# Mutating a helical minibinder against a DUF669 protein

## The starting design

The starting design is a 70-residue minibinder that lays two helices against a DUF669 domain-containing protein from an uncultured Trichococcus species. All structures and binding effects described here are computed, not measured.

Target sequence: MINRNIRNNDGMKNMQPNDSKKGMAGQQGIYRLQDFDKGAREGWNNFTILDAKPDSIKTVQGEVSVISLSIELIDKDDSSYREVLTNYLLFVDTSYNTPFYQFALAVMAVRNTDYLDANELVGMKGTANLSYYQPKNKDVTYPKLTSWSFRISEQEMNEALDQYLDDIDQAEDDMDWSGEF

Starting binder: SLRAEYKATLKAFREAANELKERIKKFAEEKPGMSEAEKSAESRSLALSIHFLQRALIAYVKKVKELLKQ

The two are predicted to dock like this:
């Protein structure tokens, strides 16, 4: 079964000047092509989740739950190949081996949880493989991200260890030794 | 005694956590020449070590409570 993700550009169609490029070549009204981002390139990309919203979309079969992601992609080998995908739809489908199933397992593995909370996705980083597909008889190309691998941040790791240290202190305080002589 | 052993074991768990904090600090200092694959592998290894400590503590405390019939 071909997995199809619809490329949605309705909400964020224009490319605004990036604040990180302020003060670069072209500040005097001349903008050189070599300073322009080249867009995302297929293959392995570093990603950052910039926004994640649970949502619904209407289909002919009824409403379908999605997580609408905004994802920054930066090519692993050349950072001039970069793009923010807006409204990347992750269709909520807990069936075995669906794209959602694989994505959710990758998140749960790095967070060591048995749940996925869409509100906790923002700021997560990692690598994923970008490809594009074009359905037959359509003049539309859709991005597809697979092979999600998440990294845990230094802050998240330290927070987990601080909680663990607190749990040790609690375990020491809570143990009832009244039956020991 | 079991109480003395419990305190010593919890101390060892604290020491393991502090060692992991040092590894995390060194990893965060970003040395030149580390590939993205090496960064991802180290990050995953650190995350797994944290998960191991969390599970080990829970299992150990549960075992001690069973020995004390709590």

Binder helix 1 follows the target helix running from E154 to E172, where binder K21 and R14 form salt bridges. Helix 2 lies alongside, reaching target K76, S149, N112 and Y164. Both ends of the binder meet the target loop containing M175 and W177. The starting design serves as the current lead until a variant improves on it.

## Step 1: L to F at position 2

As long as L to F at position 2 is included, the binder is predicted to track the current lead closely. Both side chains rest on target W177, so the aromatic ring seems to add little to what leucine provides. L2 stays.

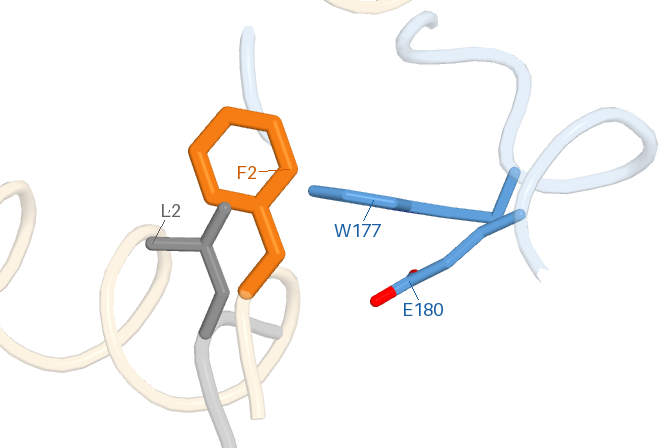
L to F at position 2 beside target W177 and E180, with the old side chain gray, the new one orange and target residues blue. Each close-up shows one of several predicted models, with close polar atoms joined by dashes; the text counts only contacts that most of the models share.

## Step 2: R to Q at position 3

Predicted affinity following R to Q at position 3 is essentially unchanged. Glutamine lies against target W177 as arginine does, suggesting that this contact needs no positive charge. The mutation is not kept.

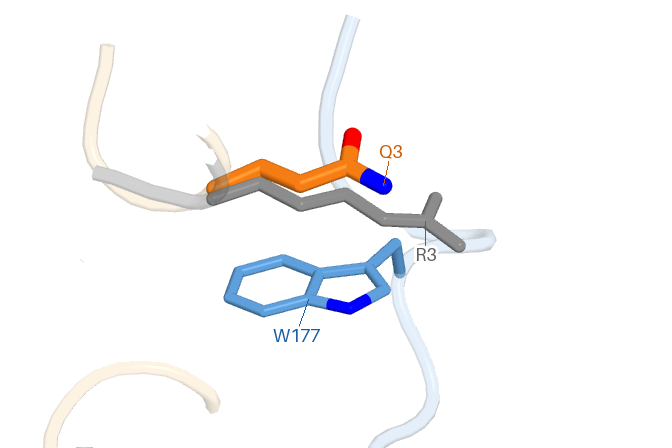
R to Q at position 3 beside target W177.

## Step 3: Q to H at position 70

With Q to H at position 70, the binder is expected to hold the target as before. The terminal glutamine touches target D176 and hydrogen bonds to its backbone, while histidine makes no lasting contact. That bond appears dispensable, as is common at a flexible chain end. Q70 remains.

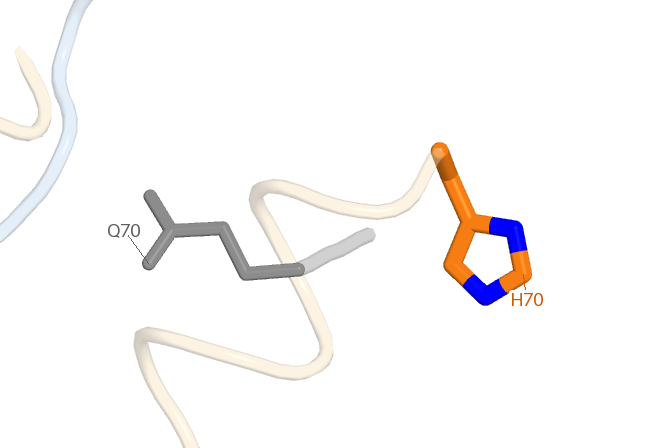
Q to H at position 70, with the old binder overlaid on the new pose and no target residue near enough to draw.

## Step 4: A to M at position 47, V to L at position 61

If A to M at position 47 and V to L at position 61 are made, predicted binding is comparable. In helix 2, A47 only grazes target I152, whereas methionine reaches I152, M157 and A160. Leucine firms up valine's faint contact with target A171. Helix 1 both gains and loses contacts, which may offset the added packing. Neither mutation is kept.

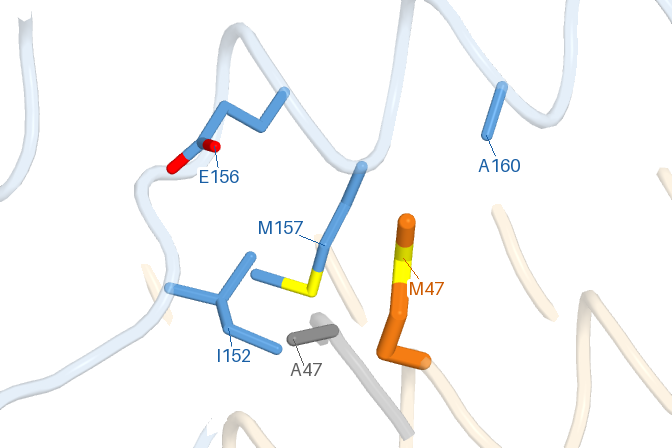
A to M at position 47 among target I152, E156, M157 and A160.

## Step 5: K to H at position 7

Consider K to H at position 7, which leaves modelled binding about level. Lysine in helix 1 scarcely reaches target E172; histidine touches it and forms a hydrogen bond. The new bond brings no evident benefit, and K7 stays.

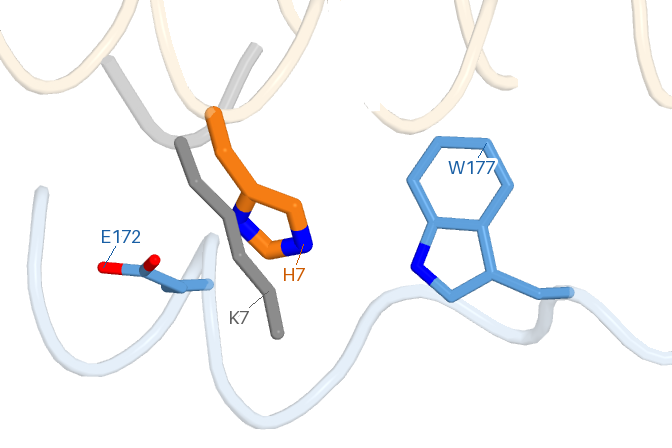
K to H at position 7 near target E172 and W177.

## Step 6: I to V at position 24, A to L at position 28

With I to V at position 24 and A to L at position 28, the binder should perform much like the current lead in the predictions. The shorter valine keeps target M157 but loses E154, while leucine touches E154 as alanine does. Redistributing hydrophobic bulk along this end of helix 1 seems neutral, and the pair is dropped.

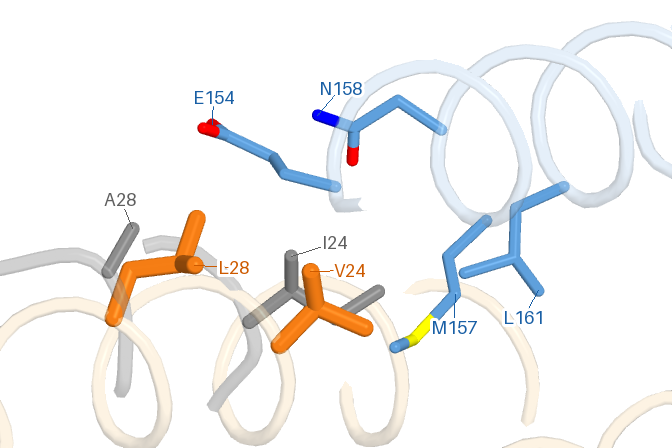
I to V at position 24 and A to L at position 28 beside target E154, M157, N158 and L161.

## Step 7: E to Y at position 36, R to L at position 44

Computed affinity following E to Y at position 36 and R to L at position 44 hardly moves. Tyrosine keeps glutamate's contact with target K76, adds W44 and T127, and hydrogen bonds to T127. Leucine trades arginine's hydrogen bond to target S149 for contact with A106. These helix 2 mutations may cancel or may each matter little; neither is retained.

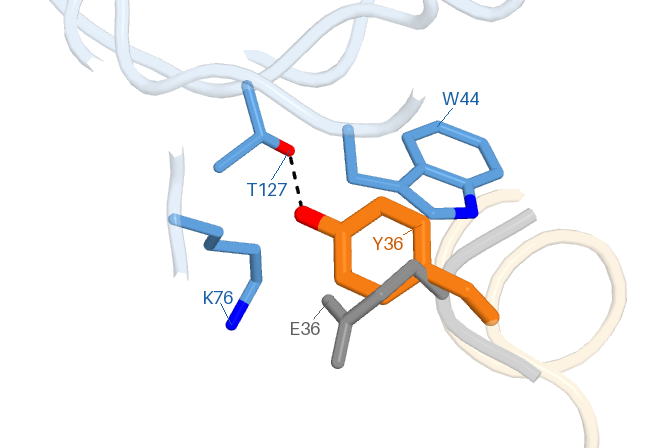
E to Y at position 36 near target W44, K76 and T127, with the old binder overlaid on the new pose.

## Step 8: H to R at position 51

Once H to R at position 51 is introduced, the binder is predicted to bind about as tightly as before. Both residues touch target N112, but the hydrogen bond moves from N112 to the backbone of R111. One polar contact replaces another, and H51 stays.

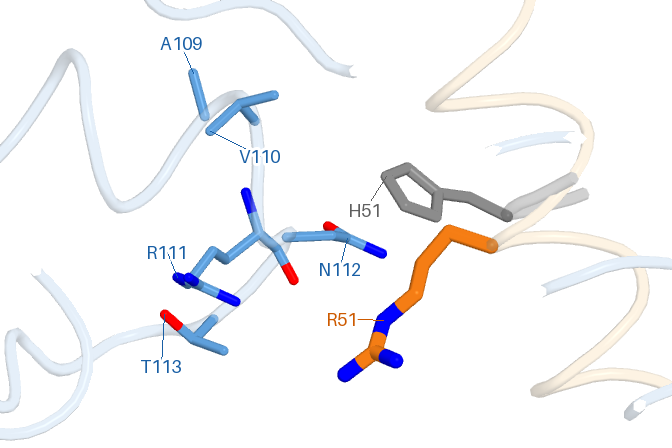
H to R at position 51 beside target residues A109 through T113.

## Step 9: A to V at position 47, R to Q at position 55

If A to V at position 47 and R to Q at position 55 are made, predicted binding is better. Valine turns alanine's marginal contact with target I152 into packing against I152 and R111. Glutamine has no steady partner, where arginine only brushes target N112. A compact branched side chain may fit the gap well, or removing a positive charge near target R111 may help; the effects cannot be separated. This variant becomes the current lead.

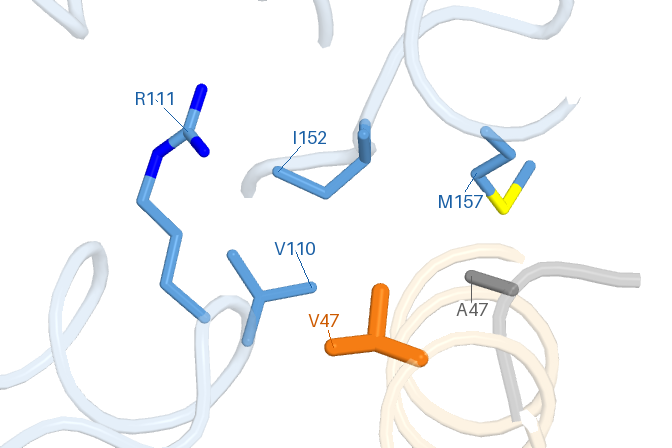
A to V at position 47 among target V110, R111, I152 and M157.

## Step 10: I to A at position 50

Consider I to A at position 50, which worsens predicted binding. Isoleucine in helix 2 sits against target M157 and L161, and alanine can hardly reach either. The likely cost is a gap over this hydrophobic patch. I50 is retained.

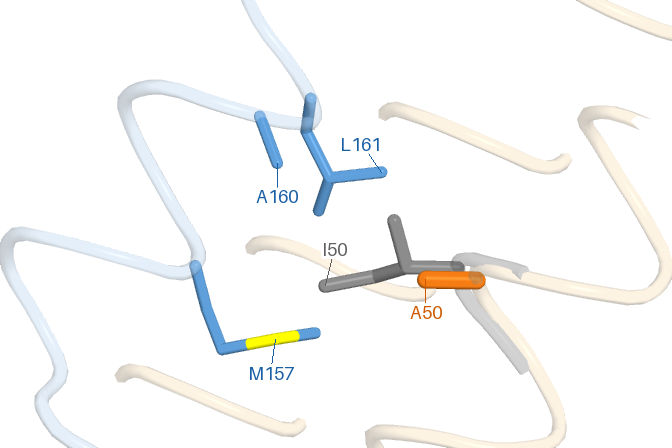
I to A at position 50 facing target M157, A160 and L161.

## Step 11: R to L at position 14

As long as R to L at position 14 is included, the binder is expected to underperform the current lead. Arginine does two jobs: its long stem lies on target L165 and I168, and its charged tip pairs with D169 and E172. Leucine loses both salt bridges and most of the packing, suggesting that this site needs reach, charge or both. R14 stays.

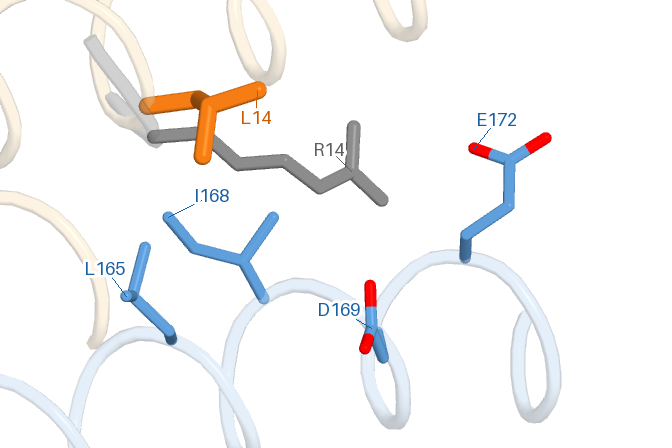
R to L at position 14 near target L165, I168, D169 and E172.

## Step 12: H to Y at position 51

Predicted affinity following H to Y at position 51 is far higher. In the current lead, histidine only skims target R111 and N112. Tyrosine nestles against L105, M108, A109, N112 and T113 and hydrogen bonds to the T113 backbone. Its larger ring probably fills a partly hydrophobic pocket that neither histidine nor the arginine of step 8 exploits. The variant becomes the current lead.

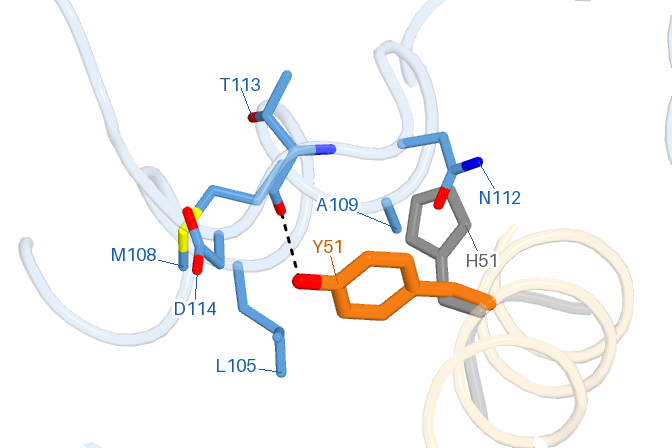
H to Y at position 51 among target L105, M108, A109, N112, T113 and D114, with the old binder overlaid on the new pose.

## Step 13: S to T at position 43, Y to F at position 51

With S to T at position 43 and Y to F at position 51, modelled binding is much as before. Threonine gives up serine's hydrogen bond to target S149. Phenylalanine loses target L105 and the T113 hydrogen bond but keeps the rest of the pocket. This suggests that the ring matters more than the hydroxyl, although the paired mutation leaves some doubt. S43 and Y51 remain.

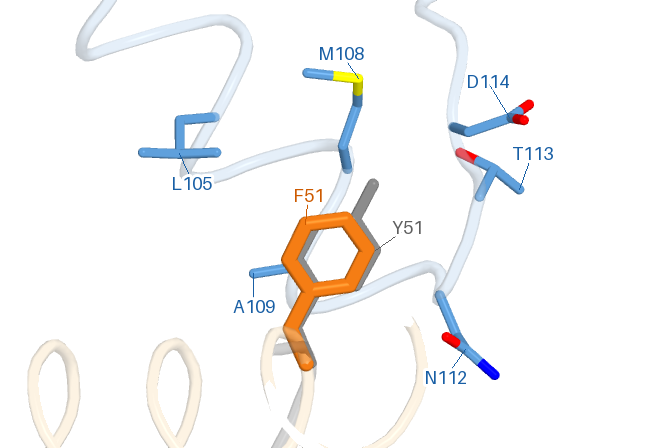
Y to F at position 51 among target L105, M108, A109, N112, T113 and D114.

## Step 14: K to R at position 7, S to N at position 40

If K to R at position 7 and S to N at position 40 are made, computed binding improves. Arginine converts lysine's faint contact with target E172 into a salt bridge. Asparagine keeps serine's contact with target W44, and its longer amide side chain hydrogen bonds to T127 and the S147 backbone. Either or both may explain the gain, and both enter the current lead.

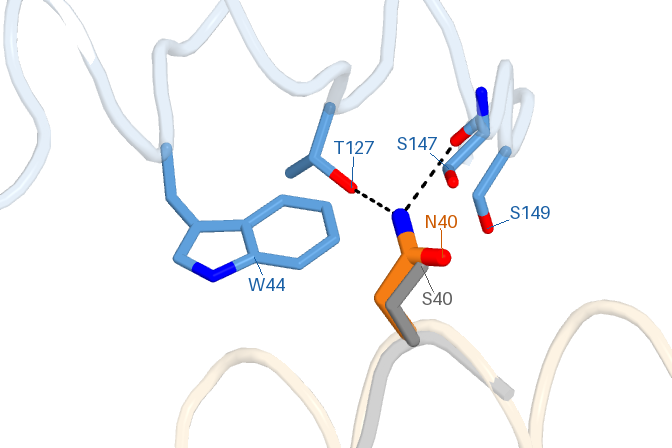
S to N at position 40 near target W44, T127, S147 and S149.

## Step 15: R to H at position 44, L to F at position 57

Consider R to H at position 44 with L to F at position 57, which sharply weakens predicted binding. Arginine lies along target S147, W148 and S149; histidine instead touches A106 and hydrogen bonds to the W148 backbone. Phenylalanine keeps leucine's contacts with target Y164, D167 and I168 and adds A171. Binder R7 and K31 also lose salt bridges to target E172 and E154. The bulkier ring may disturb how the helices sit, but the contacts do not reveal which mutation is responsible. Both are discarded.

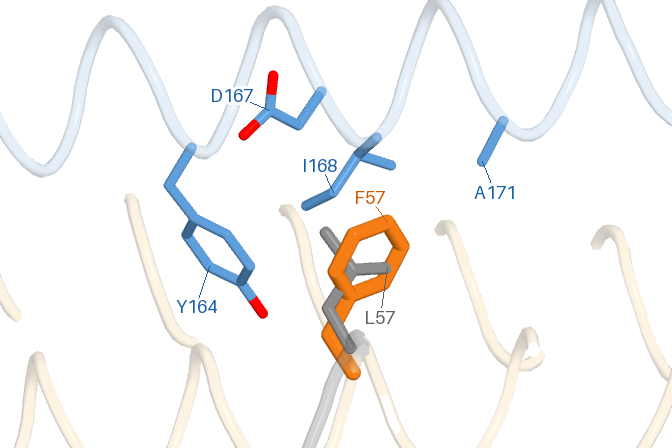
L to F at position 57 beside target Y164, D167, I168 and A171.

## The final design

The best design comes from step 14. It carries R7, N40, V47, Y51 and Q55, has a confidently modelled interface, and is predicted to bind far better than the start.

Final binder: SLRAEYRATLKAFREAANELKERIKKFAEEKPGMSEAEKNAESRSLVLSIYFLQQALIAYVKKVKELLKQ

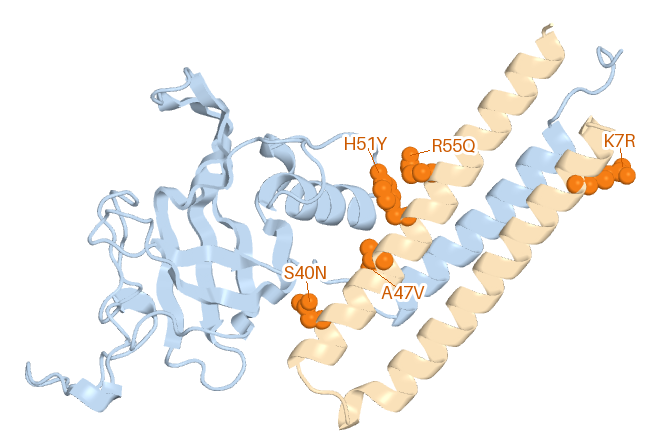
The whole final complex, with the target pale blue, the binder pale orange and side chains that differ from the start as orange spheres.

## What this target wants from a binder

The predictions favor an aromatic ring at binder position 51, in the pocket by target M108, A109 and T113, and a substantial hydrophobic side chain at position 50 over target M157 and L161. They also favor long, positive R14 facing target D169 and E172.

Two pairs help without their members being separable: V47 with Q55, and R7 with N40. In the final model, V47 packs against target A109 and V110, Q55 hydrogen bonds to N112, R7 pairs with E172, and N40 bonds to T127 and S147.

The predictions argue against shrinking I50 to alanine, replacing R14 with leucine, or combining H44 with F57. Binder positions 2, 3 and 70 tolerate the mutations tried but gain nothing, and extra contacts alone do not guarantee better predicted binding.